# Mutations in a minibinder against a Burkholderiales sigma factor

The target is a sigma-70 family RNA polymerase sigma factor from Burkholderiales, or possibly one domain of it. The binding site is mostly helical and mixes nonpolar side chains with charged ones.

Target sequence: MTNKTTQPSEWPADFELKLKPLWLSALAGDNAAYEQALGLLAQRLRGYFARRLRAMPSEVEDLVQETLMAIHVKRATYDKTYAVTAWILAIGKYKLIDFWRRHERTASLHVDINDVDEILVVHETEVGTEHDLSVLLQRLPAAQRTAIELTKLHGLTVKEAAKKTDTSVSAIKVNVHRGMKRLYELIKS

Starting binder, 66 residues: QKKKKKKKKKKMKKIRLLIVLIEMALDTIDEFRNDDDDNDEDDEEFVQWLIDLLPILIKELPKVMQ

In silico complex, binder last:
């Protein structure tokens, strides 16, 4: 597994390189490194949650603190062969899902945060995941595949993808919609 | 014995793809709901479909890992 290929594309390209040595020192007992690492993580998580909670900005700081607490509790389970940023963001995504469940009143959604380590352990390699996804994407019509690749894999906004493909924002949205429905059908079977 | 190894590898592949789909769904919900200028009824229908899909996908993760 290549740690650099698993860093979330939304975060600065050099963040894993800065964070991982600091994180490993923190786990080895360096409390100053730990406090510094938590500060860097708080800043990145705050940006991540703020973008996804634009309608509820007052909730962001509490979610950051909950996520940092979960990271603290689970820190001994981190596997050094994985990107730290990927492990951290997995925890953040579970906390965001839990927040959405509470606010969208989707009562049937019961995600246990304790399952985060199970998800990270089943990672094989980032290359294997990219290959498996690529196979499914090739089954999509080209417009749907391109819309998903640009917006979900390459991190472009819908507006940026529309500009790059010389199409409308509406066209990109339709193709993401249809492409995701098709992907779900392919993964389900 | 050996058949359990092959079944576990297939489960791992499905888990990785489920995680990707969950991530895509979360990003899409945020993106479509925070677009103030393009509140389309088709966008709202798709967002609702994604919201309904998330619990299904998340529930599959623990089940597939067992």
């Amino acid at each position: 597994m290549t740690n650099k290929t698993t860093q979330p594309s939304e975060w600065p390209a050099d963040f894993e390189l800065k964070l991982k040595p600091l994180w490993l020192s923190a786990l080895a007992g360096d409390n100053a490194a730990y406090e510094q690492a938590l500060g860097l993580l708080a800043q990145r998580l705050r940006g991540y949650f703020a973008r996804r909670l634009r309608a509820m900005p007052s909730e962001v700081e509490d979610l950051v603190q909950e996520t940092l607490m979960a990271i603290h509790v689970k820190r001994a389970t981190y596997d050094k062969t994985y990107a730290v940023t990927a492990w951290i963001l997995a925890i953040g995504k579970y906390k965001l899902i839990d927040f959405w469940r509470r606010h969208e009143r989707t009562a049937s959604l019961h995600v246990d945060i304790n399952d985060v380590d199970e998800i990270l352990v089943v990672h094989e390699t980032e290359v294997g995941t990219e290959h498996d996804l690529s196979v499914l994407l090739q089954r999509l019509p080209a417009a749907q595949r391109t819309a998903i690749e640009l917006t979900k894999l390459h991190g472009l906004t819908v507006k940026e993808a529309a500009k790059k493909t010389d199409t409308s924002v509406s066209a990109i949205k339709v193709n993401v919609h249809r492409g995701m429905k098709r992907l779900y059908e392919l993964i389900k079977s | 014995q050996k058949k359990k190894k092959k079944k576990k590898k297939k489960k791992m592949k499905k888990i990785r793809l489920l995680i990707v789909l969950i991530e895509m769904a979360l990003d899409t919900i945020d993106e479509f709901r925070n677009d103030d200028d393009d509140n389309d009824e088709d966008d709202e229908e798709f967002v609702q479909w994604l919201i309904d899909l998330l619990p299904i996908l998340i529930k599959e993760l623990p089940k597939v890992m067992q």

All structures here are models, and every gain, loss or lack of change in binding is computed rather than measured.

## K9Y/D43Q/P55G

K9Y/D43Q/P55G leaves the modelled interaction about level, so the starting design remains the current lead. Binder Asp43, on helix 2, forms a salt bridge with target Lys173, which neutral Gln43 only grazes. Binder positions 9 and 55 have little or no contact before or after. The binder shifts, and new packing by its Leu21 may offset the lost charge pair.

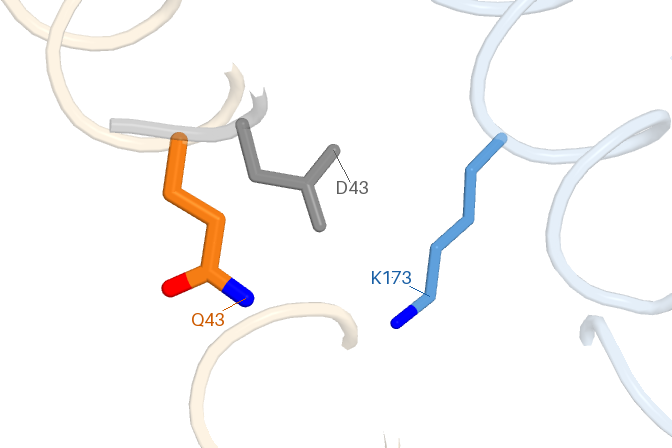
D43Q beside target Lys173, with the old binder overlaid on the new pose, the old side chain gray, the new one orange and the target blue. In every panel, a dashed line is a polar contact in that particular model; the description keeps to bonds found in a majority of the models.

## R16K

With R16K, predicted binding holds steady, and the lead keeps its arginine. On helix 1, Arg16 hydrogen-bonds to target Thr129 and pairs with target Asp132, whereas lysine rests against target Val122. A new salt bridge from binder Asp37 to target Lys159 may compensate.

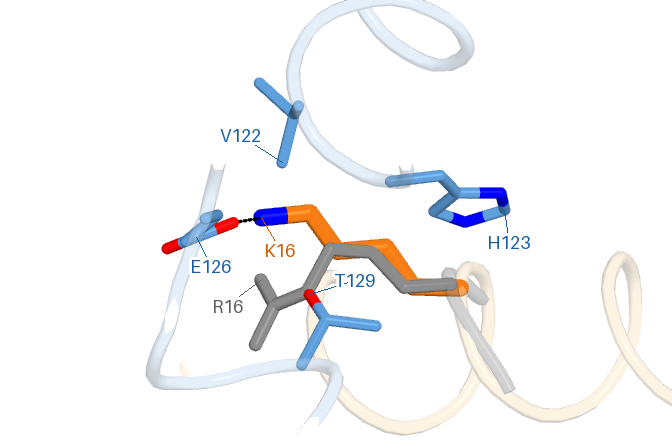
R16K, overlaid near target Val122, His123, Glu126 and Thr129.

## L18H

L18H makes no real difference to the modelled interaction and is not kept. Leucine and the more polar histidine both reach from helix 1 to target Ile187.

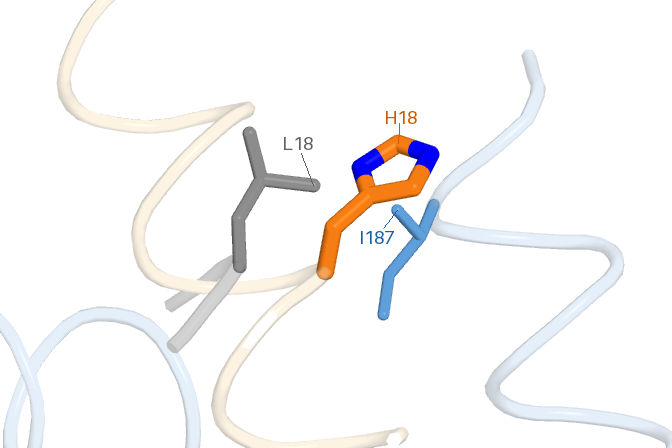
L18H beside target Ile187.

## F32Y

F32Y strengthens the modelled interaction and becomes the current lead. Both rings lie against target Lys173 from the end of helix 1. Tyrosine's hydroxyl may suit these polar surroundings, but no new contact explains the gain.

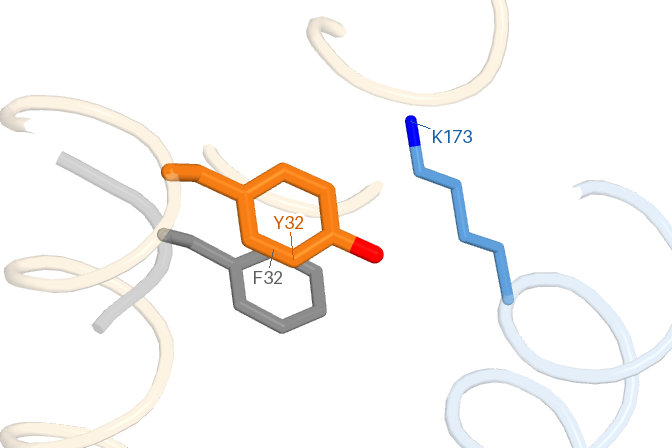
F32Y beside target Lys173.

## L17F

The modelled interaction gets weaker with L17F, so leucine stays. Binder Leu17, on helix 1, sits among target Asp132, Leu133, Leu136 and Ile187. Phenylalanine loses target Leu133, suggesting that a bulky, flat ring fits this patch less well.

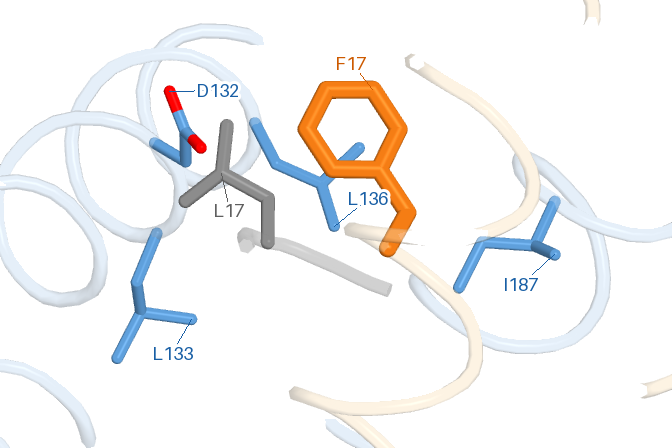
L17F among target Asp132, Leu133, Leu136 and Ile187.

## K13R

K13R leaves predicted binding much the same and is not adopted. Either side chain is positively charged and leans from helix 1 onto target Asp132.

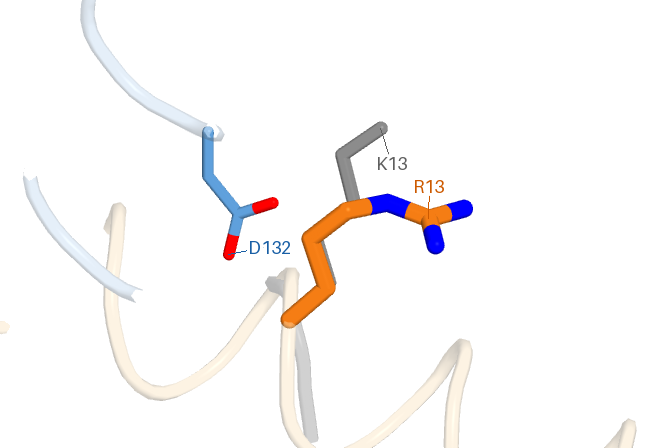
K13R beside target Asp132.

## E45Q/I56L/L57T

Together, E45Q/I56L/L57T weaken the modelled interaction and are dropped. On helix 2, position 45 makes no lasting contact and position 56 only skims target Tyr184, before and after. Binder Leu57 packs against that ring, which the shorter threonine scarcely reaches. This is a plausible cause, though the step does not isolate it.

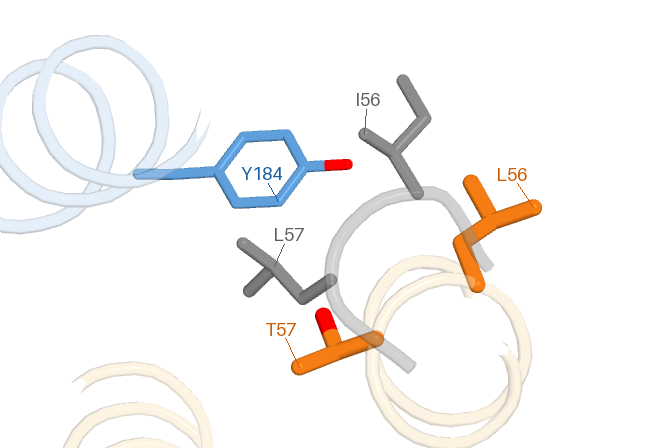
L57T and I56L beside target Tyr184.

## M12Q/I19T/T28S

After M12Q/I19T/T28S, the modelled interaction is weaker and the lead stands. Binder Met12 contacts target Val122, while glutamine merely brushes target Val121. Binder position 19 trades target His123 for Val122, and binder Ser28 preserves the hydrogen bond to target Lys152. Loss of nonpolar surface along helix 1 may matter, but no single mutation can be blamed.

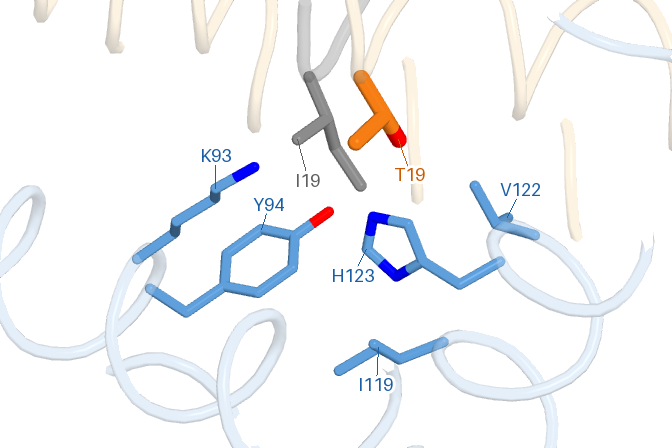
I19T among target Lys93, Tyr94, Ile119, Val122 and His123.

## K4P/D43N/L50M

With K4P/D43N/L50M, the modelled interaction gets stronger, and all three join F32Y in the current lead. On helix 2, Met50 keeps leucine's contact with target Met180 and also reaches target His177. Binder Asn43 replaces the salt bridge to target Lys173 with a hydrogen bond, while position 4, in a binder loop, stays off the interface.

The binder also shifts: its Tyr32 now hydrogen-bonds to the backbone of target Val158, and its Glu31 loses a salt bridge to target Lys152. Methionine's longer reach may help, but the gain belongs to the set.

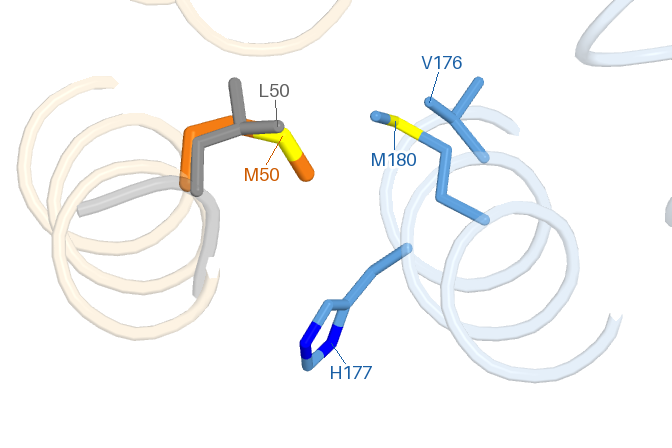
L50M, overlaid near target Val176, His177 and Met180.

## L57T

On its own, L57T makes the modelled interaction far weaker and is rejected. Both side chains touch target Tyr184 here, but small, polar threonine probably covers the ring less well, and it is a poorer helix former. This supports a role for L57T in the earlier combined loss.

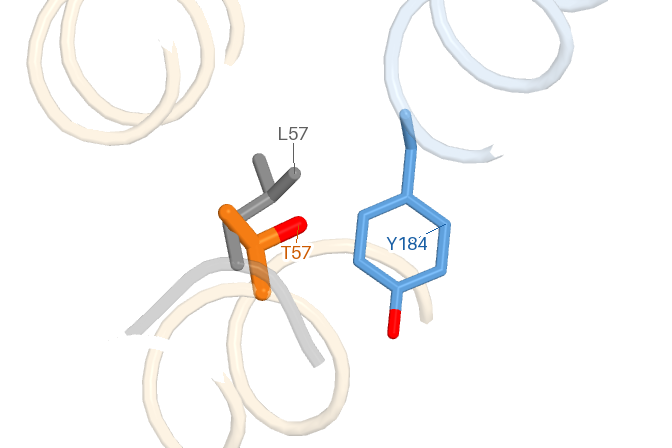
L57T beside target Tyr184.

## F46H

Predicted binding is essentially unchanged by F46H, so phenylalanine remains. On helix 2, Phe46 contacts target Val158, Lys173 and Val176, while histidine contacts target Ser170 and Lys173. The salt bridge from binder Glu31 to target Lys152 returns, perhaps balancing the lost nonpolar packing.

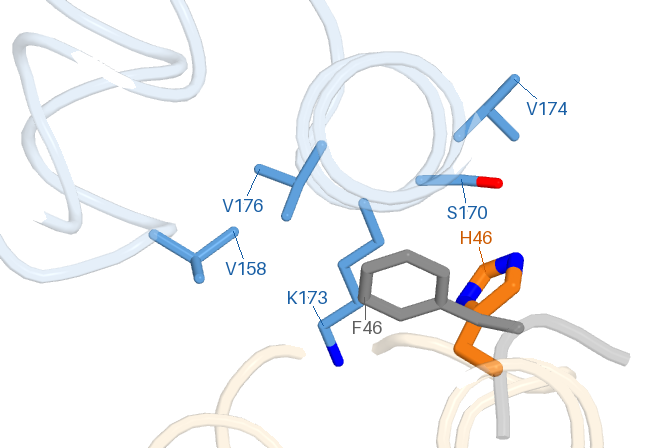
F46H among target Val158, Ser170, Lys173, Val174 and Val176.

## L21Y/M24I/L54E

L21Y/M24I/L54E weakens the modelled interaction sharply and is discarded. On helix 1, Tyr21 keeps leucine's contacts with target Leu183, Tyr184 and Ile187 and adds a hydrogen bond to the backbone of target Met180. However, binder position 24 loses target Ile148, and Glu54 on helix 2 gives up leucine's packing against target Trp100. The pose shifts, and these nonpolar losses may outweigh the new bond.

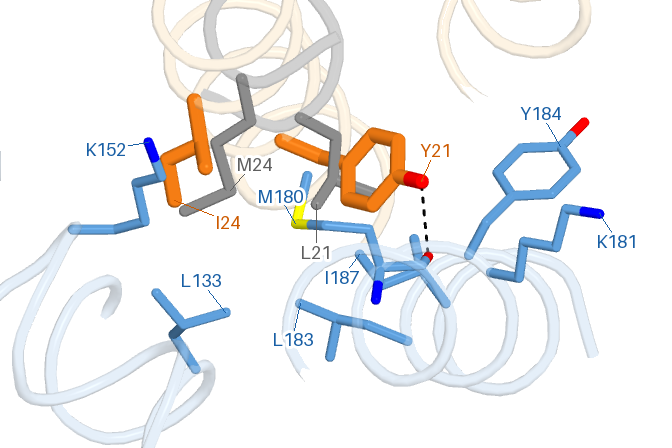
L21Y and M24I near target Lys152, Met180, Leu183, Tyr184 and Ile187.

## L18M

The modelled interaction becomes much weaker with L18M, and leucine is retained. Methionine keeps target Ile187 and adds target Tyr184. Meanwhile, binder Leu21 loses target Ile187, and binder Tyr32 and Phe46 lose their respective hydrogen bond and packing with target Val158. Since histidine was tolerated in an earlier lead, these knock-on changes seem a likelier cause than a strict need for leucine.

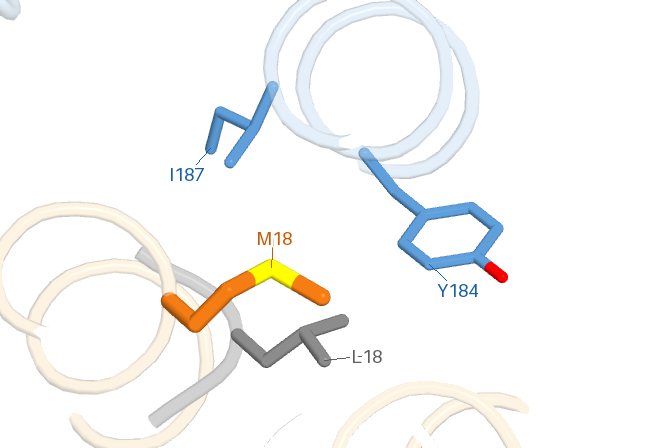
L18M beside target Tyr184 and Ile187.

## F46W

F46W greatly weakens the modelled interaction and is not kept. The ring exchanges target Val158 and Val176 for Ser170 and Val174, while binder Trp49 loses target Lys173 and Val174. Histidine gave up the same valines without penalty, so tryptophan's bulk may be the problem, crowding its neighbor on the helix.

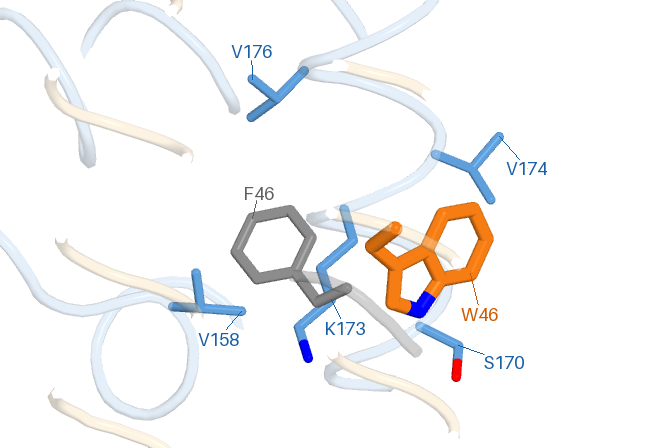
F46W among target Val158, Ser170, Lys173, Val174 and Val176.

## L26E/F46H/E60Y

L26E/F46H/E60Y gives a far weaker modelled interaction, leaving the lead in place. On helix 1, Leu26 packs against target Leu96 and Trp100, whereas charged glutamate hardly engages the target. On helix 2, Tyr60 swaps glutamate's hydrogen bond to target Tyr184 for one to the backbone of target Lys188, and His46 holds only target Lys173. F46H alone was neutral, which points to the other mutations or to the combination.

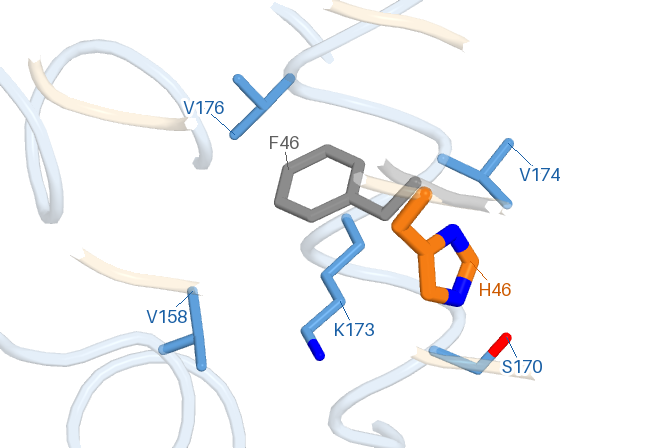
F46H in the combined variant, among target Val158, Ser170, Lys173, Val174 and Val176.

## L21A/M24V/L61G

With L21A/M24V/L61G, the modelled interaction is much weaker, and none is carried forward. The variant cannot be placed reliably, so its contacts are unknown. In the lead, binder Leu21 meets target Leu183, Tyr184 and Ile187, binder Met24 meets target Ile148, Lys152 and Met180, and binder Leu61 is peripheral. Smaller side chains probably remove packing, and glycine may loosen helix 2.

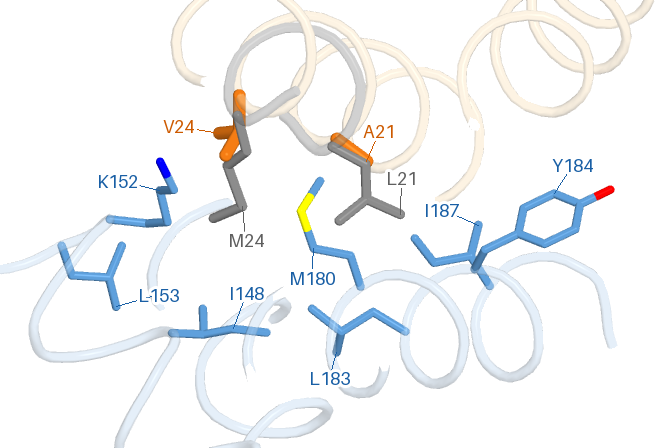
M24V and L21A laid onto the earlier pose, near target Ile148, Lys152, Met180, Leu183, Tyr184 and Ile187.

## Final design: K4P/F32Y/D43N/L50M

The best design carries K4P/F32Y/D43N/L50M. Its modelled interaction is far stronger than the starting design's, and its interface is predicted with confidence.

Final sequence: QKKPKKKKKKKMKKIRLLIVLIEMALDTIDEYRNDDDDNDEDNEEFVQWMIDLLPILIKELPKVMQ

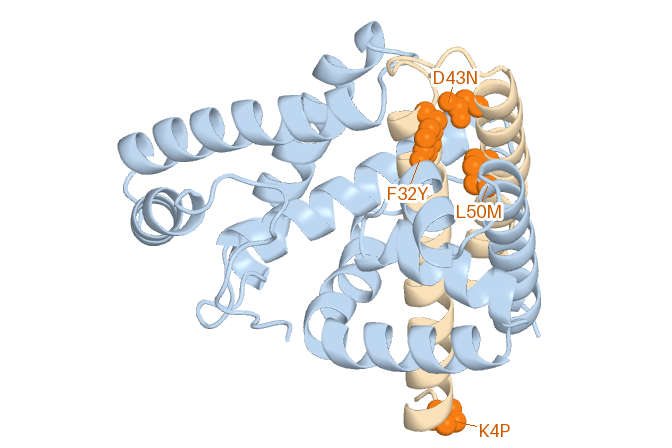
The final complex, with the target pale blue, the binder pale orange and the mutated side chains as orange spheres.

## What this target wants

The predictions favor two helices with well-fitted nonpolar side chains. Binder Leu17, Leu18, Leu21 and Leu57 cover the surface around target Tyr184 and Ile187. Binder Met24 and Met50 meet target Met180, and binder Leu26 and Leu54 meet target Trp100. Evidence for binder positions 21, 24, 26, 50 and 54 comes only from combined mutations.

Near target Val158 and Lys173, the models favor tyrosine at binder position 32 and a modest ring, phenylalanine or histidine, at 46, with Asn43 supplying a hydrogen bond. Binder positions 13 and 16 accept lysine or arginine.

The predictions argue against phenylalanine at binder position 17, methionine at 18, tryptophan at 46 and threonine at 57. Less certainly, they disfavor glutamate facing target Trp100 and small side chains at binder positions 21 and 24.